# Antibody Fv design against a DUF4911 domain-containing protein from Desulfocapsaceae

Target sequence: MAVLKTQYLRISKDKFHYLKFILEGYDNLAILSSFDNNGVVVLRYPDGLSRELFELLESIAVDIGPGF

Starting Fv, with its heavy chain (HC) and light chain (LC) each numbered sequentially: VH: QVQLVESGGNVVQPGRSLRLSCTASGFTFSRADMHWVRQAPDKGLEWVAIILANGNKKFYADSVKGRFTISRDNSKDTLYLQMNSLRAEDTAVYYCAKTHFLFLGEEDDVVWGQGTTVTVSS VL: DIQMTQSPSTLSASVGDRVTITCRASQSIYEILAWYQQKPGKAPKLLIYKADNLESGVPSRFSGSGSGTEFTLTISGLQPDDFATYYCQQNLRLMTFGQGTKVEIK

Modelled complex:
Amino acid sequence: MAVLKTQYLRISKDKFHYLKFILEGYDNLAILSSFDNNGVVVLRYPDGLSRELFELLESIAVDIGPGF
Amino acid sequence: QVQLVESGGNVVQPGRSLRLSCTASGFTFSRADMHWVRQAPDKGLEWVAIILANGNKKFYADSVKGRFTISRDNSKDTLYLQMNSLRAEDTAVYYCAKTHFLFLGEEDDVVWGQGTTVTVSS
Amino acid sequence: DIQMTQSPSTLSASVGDRVTITCRASQSIYEILAWYQQKPGKAPKLLIYKADNLESGVPSRFSGSGSGTEFTLTISGLQPDDFATYYCQQNLRLMTFGQGTKVEIK
């Protein structure tokens, strides 16, 4: 069983469903485990998929990032 | 390697103005939230202001709101702090700091400069 | 604002002692907490990030723990170089610091 790692992101509050949709389109590369009033999301992902996840996140960072 | 270099600190009289600069290198400046943090002599660290990566939102500590303006020039990888109506209690070492605009808490998330000293006295 | 309350304010200890500093957040900050060491006339130096991850080059006698609202920094086997002021810092919403803990020689 793969060990799950945690990544915390601050995203624009209106981008939660967009991020969820993107992750689902990439065969649930990571699972969104929480979203709060501060725009903080908690991603859980298999350690073996770290490179793939971070490459994806960097590719959409401008689209989801600025914590407005 | 990531570097932040503050400049512009000086000795000034109360009521005067001063502009600080922070030159950045070794990271993608336009993808960093930038902060000013200060430390008065023999006191703790006090957060002063943030400007978000794209420059659209700024937030200030209550102690400086209305007097200080944070700004950035992403074409020059430079952060600024315009300090107006300076008071004796603004005397401090001013540090610039960066945080990643997306990822939270990672090793390279928060990086500090060396500081520049502002003294406000008669 | 997320308030950070640090204790104790001052701690007297001898070389070789185990010291523990605590930091409490006014609301959950998950594990998004850093510990800094500062010596007089110097900028703060990162020791621990993400609550329990040791910064590269920091001695293994430093360790961190906690999540949510309560966090600790532990120095096992205090050395002369460790007499300094320590700050906790949250980075979940803006940036706020504990008031500092000065570790002094006994």

All structures and outcomes here are computed predictions, and none has been tested by experiment.

## The heavy-chain loops and the target helix

Step 1. Is HC Arg31Asn/Leu52Gly favourable or unfavourable for binding?

Result: Neither; it is predicted to be neutral. In CDR-H1, Asn31 loses arginine's salt bridge to target Glu58. In CDR-H2, Leu52 has no lasting contact and Gly52 only grazes target Phe68. HC Ile50 and Phe59 replace HC Asn54 against that ring, which may compensate. The starting design remains the running best.

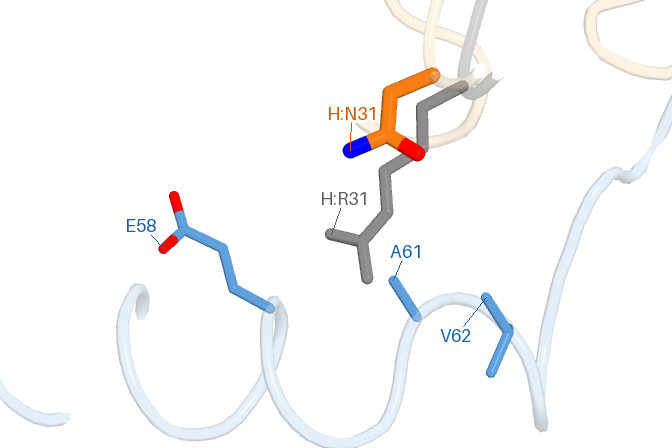
HC Arg31Asn near target Glu58, Ala61 and Val62, with the old side chain gray, the new one orange and target residues blue. Throughout, dashed lines are the polar contacts of just the one model drawn; the description keeps to bonds found in a majority of the models.

Step 2. Does HC Phe103Tyr leave the target bound more firmly?

Result: Yes, more firmly in the prediction. This CDR-H3 ring still lies against the target's strand residues Gln7 and Leu9 and helix residues Phe54, Leu57 and Glu58. Its new hydroxyl hydrogen-bonds to Glu58, probably helping by adding a polar anchor without sacrificing packing. The substitution is carried forward.

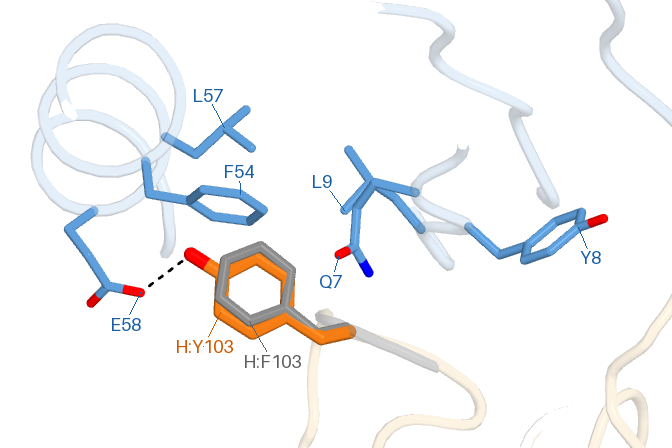
HC Phe103Tyr with target Gln7, Leu9, Phe54, Leu57 and Glu58.

## The light chain and the rim

Step 3. What is the expected effect of LC Glu31Phe/Leu94Val?

Result: It is expected to diminish binding. In CDR-L1, Phe31 trades glutamate's hydrogen bond to target Tyr8 for packing, while LC Lys50 stops resting on that tyrosine. In CDR-L3, the shorter Val94 hardly reaches target Phe68, which leucine lay against. Either substitution could be responsible, and both are dropped.

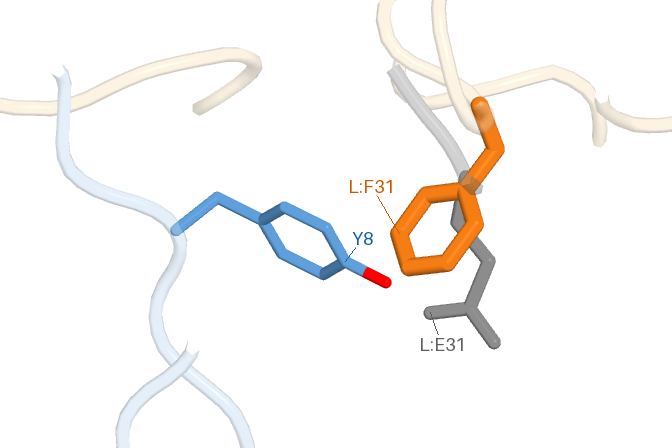
LC Glu31Phe beside target Tyr8.

Step 4. What happens to binding with LC Tyr30Phe/Glu31Ile?

Result: Predicted binding deteriorates. Both new side chains pack against the target, but LC Phe30 cannot hydrogen-bond to target Asp36, nor LC Ile31 to target Tyr8. LC Lys50 also loses Tyr8 and its bond to the target's Thr6 backbone. This edge seems to need some polar partners, and the pair is discarded.

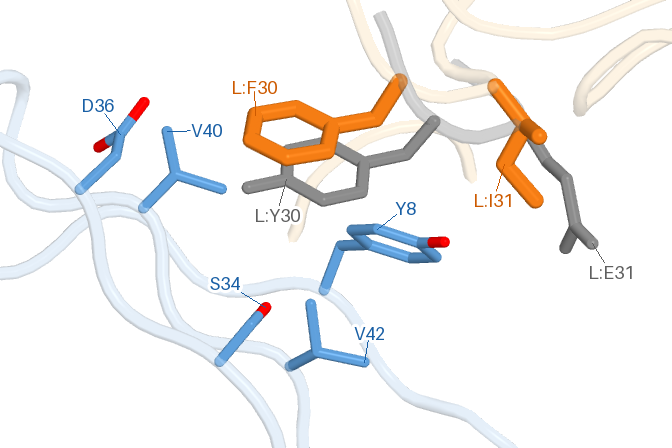
LC Tyr30Phe/Glu31Ile with target Tyr8, Asp36 and Val40.

Step 5. Is HC Asn54Lys favourable or unfavourable?

Result: Neither; it looks neutral in the prediction. Asparagine in CDR-H2 only brushes target Pro66, whereas the longer lysine lies against target Phe68. LC Leu94 loses that same ring, so one contact may simply replace another. Asn54 stays.

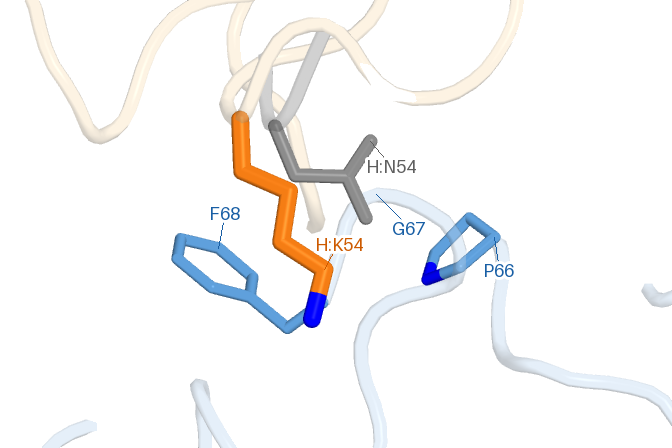
HC Asn54Lys near target Pro66, Gly67 and Phe68.

Step 6. Does HC Arg31Gly with LC Leu94Tyr hold the target more firmly than the running best?

Result: No, less firmly, as modelled. Glycine removes the salt bridge to target Glu58, while tyrosine packs against target Phe68 as leucine did. Step 1 lost that bridge without a net cost, so the contacts alone do not explain the decline. Neither substitution is kept.

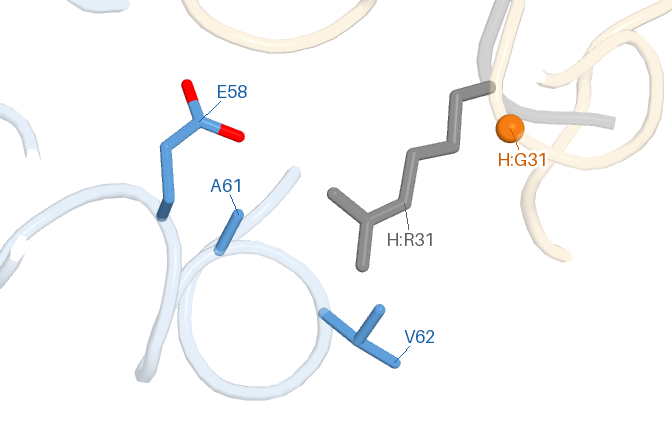
HC Arg31Gly near target Glu58, Ala61 and Val62.

## CDR-H3 and its neighbouring loops

Step 7. What effect is expected from HC Tyr103Leu?

Result: It is expected to diminish binding. Leucine touches only target Gln7, giving up Leu9, Phe54, Leu57 and Glu58, hydrogen bond included. A salt bridge appears between HC Asp33 and target Arg10 but evidently does not compensate. Hydrophobicity seems insufficient without the ring's reach, and Tyr103 stays.

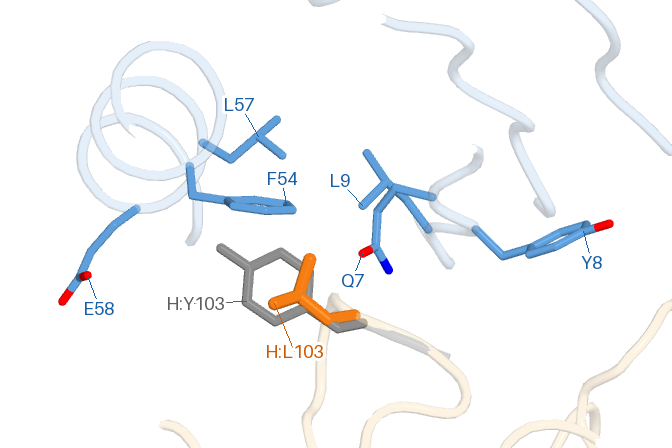
HC Tyr103Leu with target Gln7, Leu9, Phe54, Leu57 and Glu58.

Step 8. How does binding respond to HC Ile50Gln with LC Asn91Arg?

Result: Predicted binding improves. HC Gln50 gives up isoleucine's contact with target Phe68. LC Arg91 puts a positive charge near target Arg10, which asparagine only grazed, and this would normally repel. Neither local change explains the gain.

The benefit may come from CDR-H2 settling differently: HC Ala53 now meets target Phe68, and HC Asn54 packs against target Gly67 and hydrogen-bonds to its backbone. Both substitutions are carried forward.

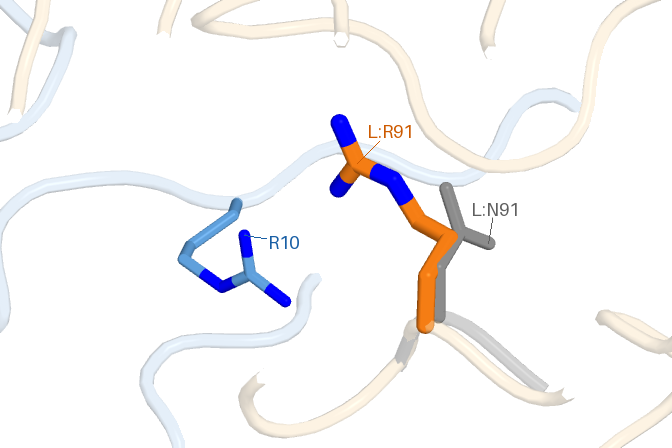
LC Asn91Arg beside target Arg10.

Step 9. Is HC Tyr103Gly favourable or unfavourable?

Result: Unfavourable, by prediction. Glycine has no side chain to span the target's strand and helix, and only skims target Gln7 and Tyr8. The loop also shifts: HC Leu102 loses target Ala61 and Ile64, and its backbone bond to target Arg10 passes to HC Phe101. The ring may therefore position its neighbours too. Tyr103 is retained.

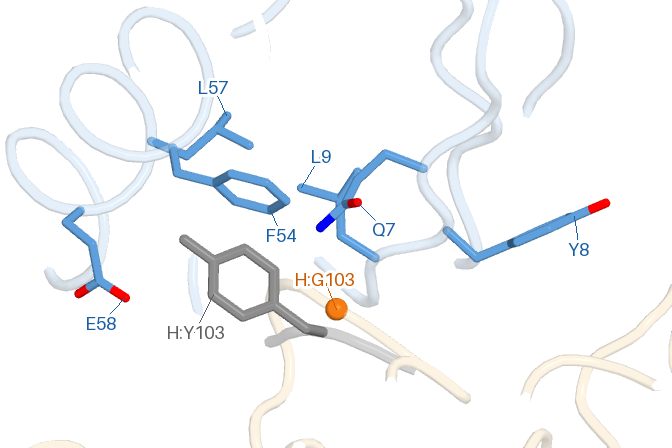
HC Tyr103Gly with target Gln7, Tyr8, Leu9, Phe54 and Glu58.

Step 10. Does HC Leu102Ser with LC Arg93Ile give a firmer hold?

Result: No, the predicted hold is weaker. HC Ser102 keeps the backbone pairing with target Arg10 and adds another hydrogen bond there, but abandons leucine's packing against target Leu9, Ala61 and Ile64. LC Ile93 rests on target Asn38, which arginine scarcely touched. Uncovering the hydrophobic patch is the likelier cost, although the effects are not separated. Both are dropped.

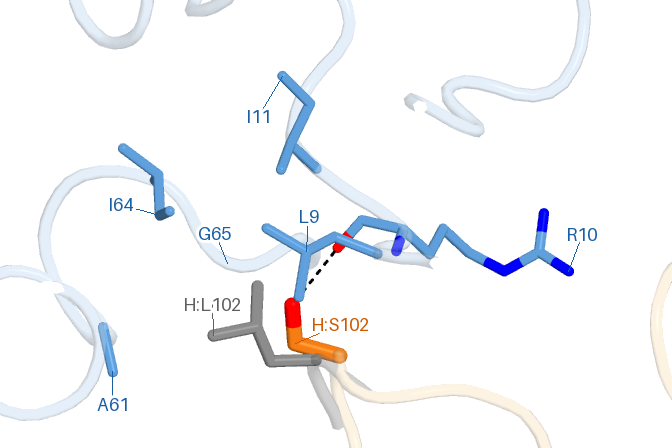
HC Leu102Ser with target Leu9, Arg10, Ala61 and Ile64.

## Contacts with the target's loops

Step 11. What is the expected effect of LC Tyr30Ser/Leu92Ile?

Result: It is expected to enhance binding. LC Ser30 loses tyrosine's contacts with target Asp36, Val40 and Val42, but hydrogen-bonds to target Tyr8 and packs against it and Phe35. LC Ile92 also reaches Phe35, while retaining target Val40 and a backbone bond to target Arg10. LC Lys50 gains a hydrogen bond to target Thr6.

The smaller serine may allow a closer fit while still offering a hydroxyl, unlike the phenylalanine of step 4. The pair shares the credit and joins the running best.

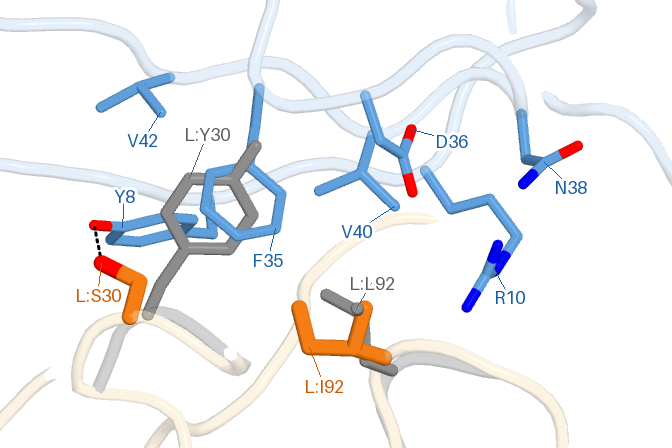
LC Tyr30Ser/Leu92Ile with target Tyr8, Arg10, Phe35, Asp36 and Val40.

Step 12. What happens when the binder carries HC Asn56Gln?

Result: Predicted binding stays level. This CDR-H2 asparagine only brushes target Pro66, Gly67 and Phe68, and glutamine makes no lasting contact. There was probably little to lose here. Asn56 stays.

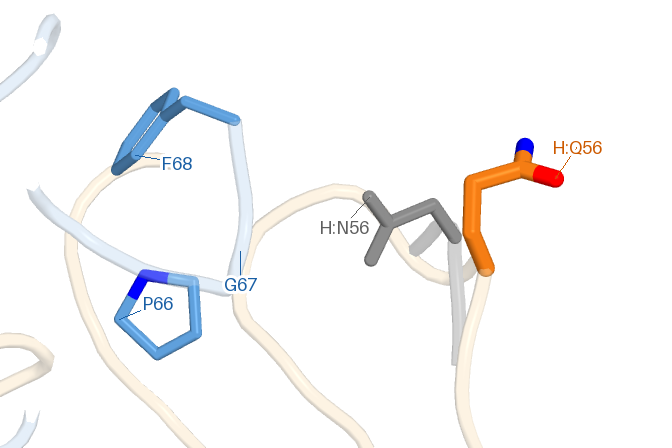
HC Asn56Gln near target Pro66, Gly67 and Phe68.

## CDR-H3 along the target strand

Step 13. Is HC Leu102Gln/Leu104Gln favourable or unfavourable?

Result: Strongly unfavourable, as computed. The backbone bonds to target Arg10 and Tyr8 survive, but HC Gln102 loses target Leu9 and Ile64, and HC Gln104 loses target Val40. HC Phe101 also leaves target Gly65. Polar amides probably suit these hydrophobic surfaces poorly, even with the backbone pairing intact. Both leucines stay.

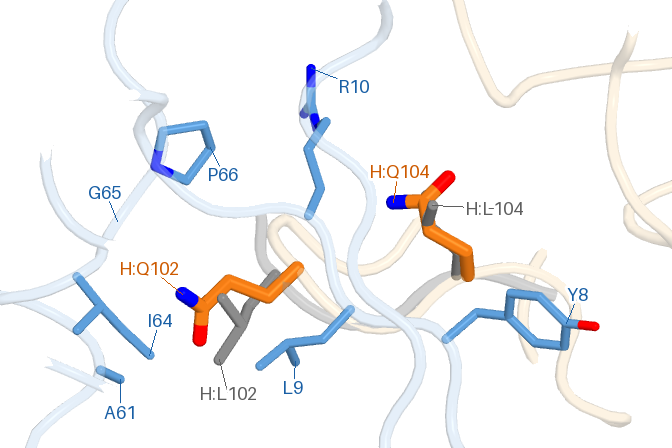
HC Leu102Gln/Leu104Gln with target Tyr8, Leu9, Arg10, Ala61 and Ile64.

Step 14. Does HC Glu106Leu bind the target more firmly?

Result: No, about as firmly in the prediction. Leucine gives up glutamate's hydrogen bond and packing with target Gln7, and the salt bridge from HC Arg31 to target Glu58 disappears. New contacts may offset this: the HC Leu104 backbone bonds to Gln7, and HC Tyr103 packs against Glu58. The running best is unchanged.

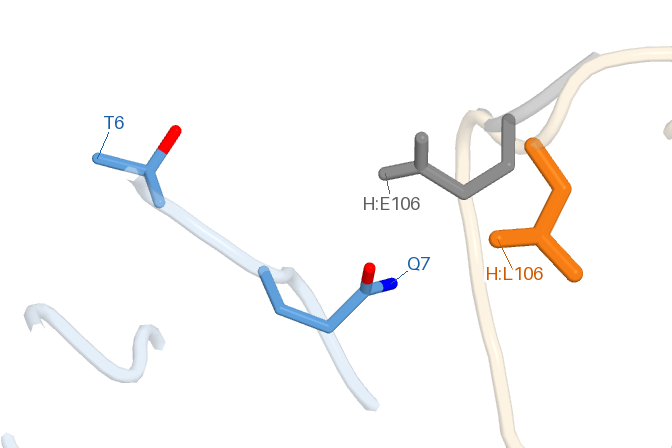
HC Glu106Leu near target Thr6 and Gln7.

Step 15. What effect is expected from HC Tyr103Gly with LC Arg93Lys?

Result: It is expected to diminish binding greatly. Glycine again forfeits the ring's packing and its hydrogen bond to target Glu58, and HC Leu102 loses target Leu9. At LC 93, both side chains merely graze target Arg10. Step 9 points to glycine as the main cause, though lysine or the changed running best could deepen the loss. Neither substitution is kept.

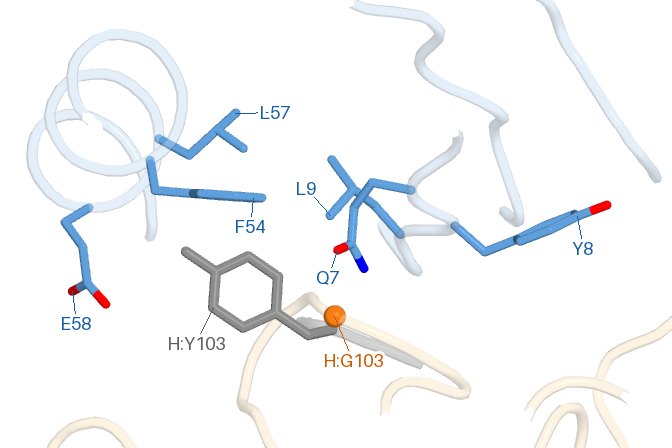
HC Tyr103Gly with target Gln7, Tyr8, Leu9, Phe54 and Glu58.

Step 16. What happens to binding with HC Tyr103Trp/Leu104Thr?

Result: Predicted binding deteriorates sharply. Tryptophan packs against target Gln7, Phe54, Leu57 and Glu58, but loses Leu9 and the hydrogen bond to Glu58. Threonine loses leucine's packing against target Tyr8, Leu9, Arg10 and Val40, and its backbone bonds to Gln7 instead of Tyr8. LC Ile92 also loses its bond to target Arg10. Disrupted strand pairing is a plausible cause, but neither substitution is isolated. Both are dropped.

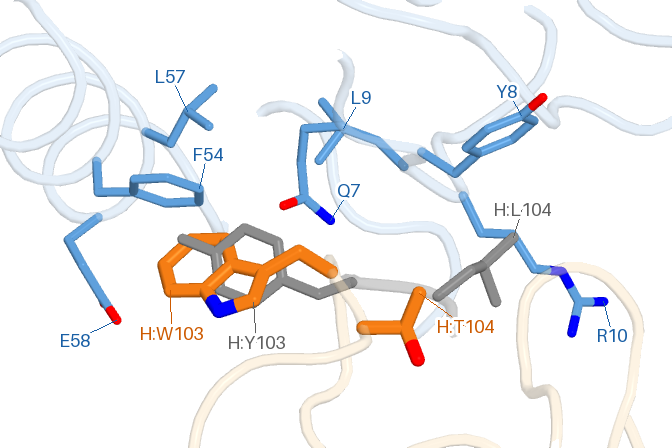
HC Tyr103Trp/Leu104Thr with target Gln7, Tyr8, Leu9, Arg10, Phe54 and Glu58.

## The assembled interface

The overall best design comes from step 11 and carries HC Ile50Gln/Phe103Tyr and LC Tyr30Ser/Asn91Arg/Leu92Ile. It is predicted to bind far better than the starting design, with a confidently modelled interface.

Its sequence: VH: QVQLVESGGNVVQPGRSLRLSCTASGFTFSRADMHWVRQAPDKGLEWVAQILANGNKKFYADSVKGRFTISRDNSKDTLYLQMNSLRAEDTAVYYCAKTHFLYLGEEDDVVWGQGTTVTVSS VL: DIQMTQSPSTLSASVGDRVTITCRASQSISEILAWYQQKPGKAPKLLIYKADNLESGVPSRFSGSGSGTEFTLTISGLQPDDFATYYCQQRIRLMTFGQGTKVEIK

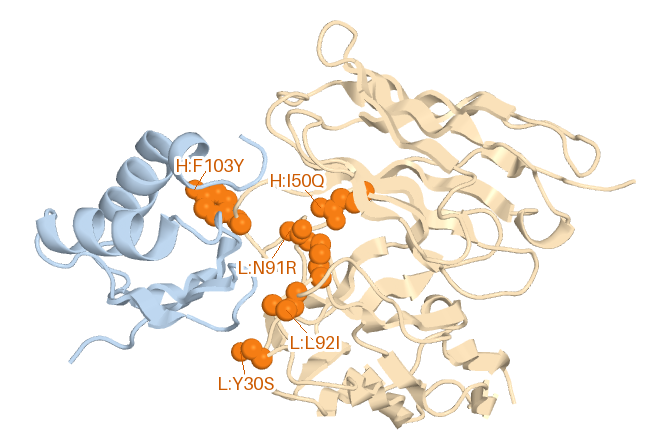
The whole final complex, with the target pale blue, the binder pale orange and side chains that differ from the start as orange spheres.

## What this target wants

The predictions favour a CDR-H3 that pairs its backbone with target Tyr8 and Arg10 and covers the neighbouring hydrophobic surface. The clearest preference is tyrosine at HC 103, spanning strand and helix and hydrogen-bonding to target Glu58. Leucine appears to suit HC 102, against target Leu9, Ala61 and Ile64, and HC 104, against target Tyr8, Leu9 and Val40, although neither position was changed alone.

Around this core, they favour serine at LC 30 together with isoleucine at LC 92, meeting target Tyr8 and Phe35. HC Gln50 and LC Arg91 are also favoured as a pair, for less clear reasons. HC 54, 56 and 106 each tolerate the one alternative tried.

The predictions argue against removing the ring at HC 103, putting polar side chains at HC 102 or 104, or making both LC 30 and 31 nonpolar.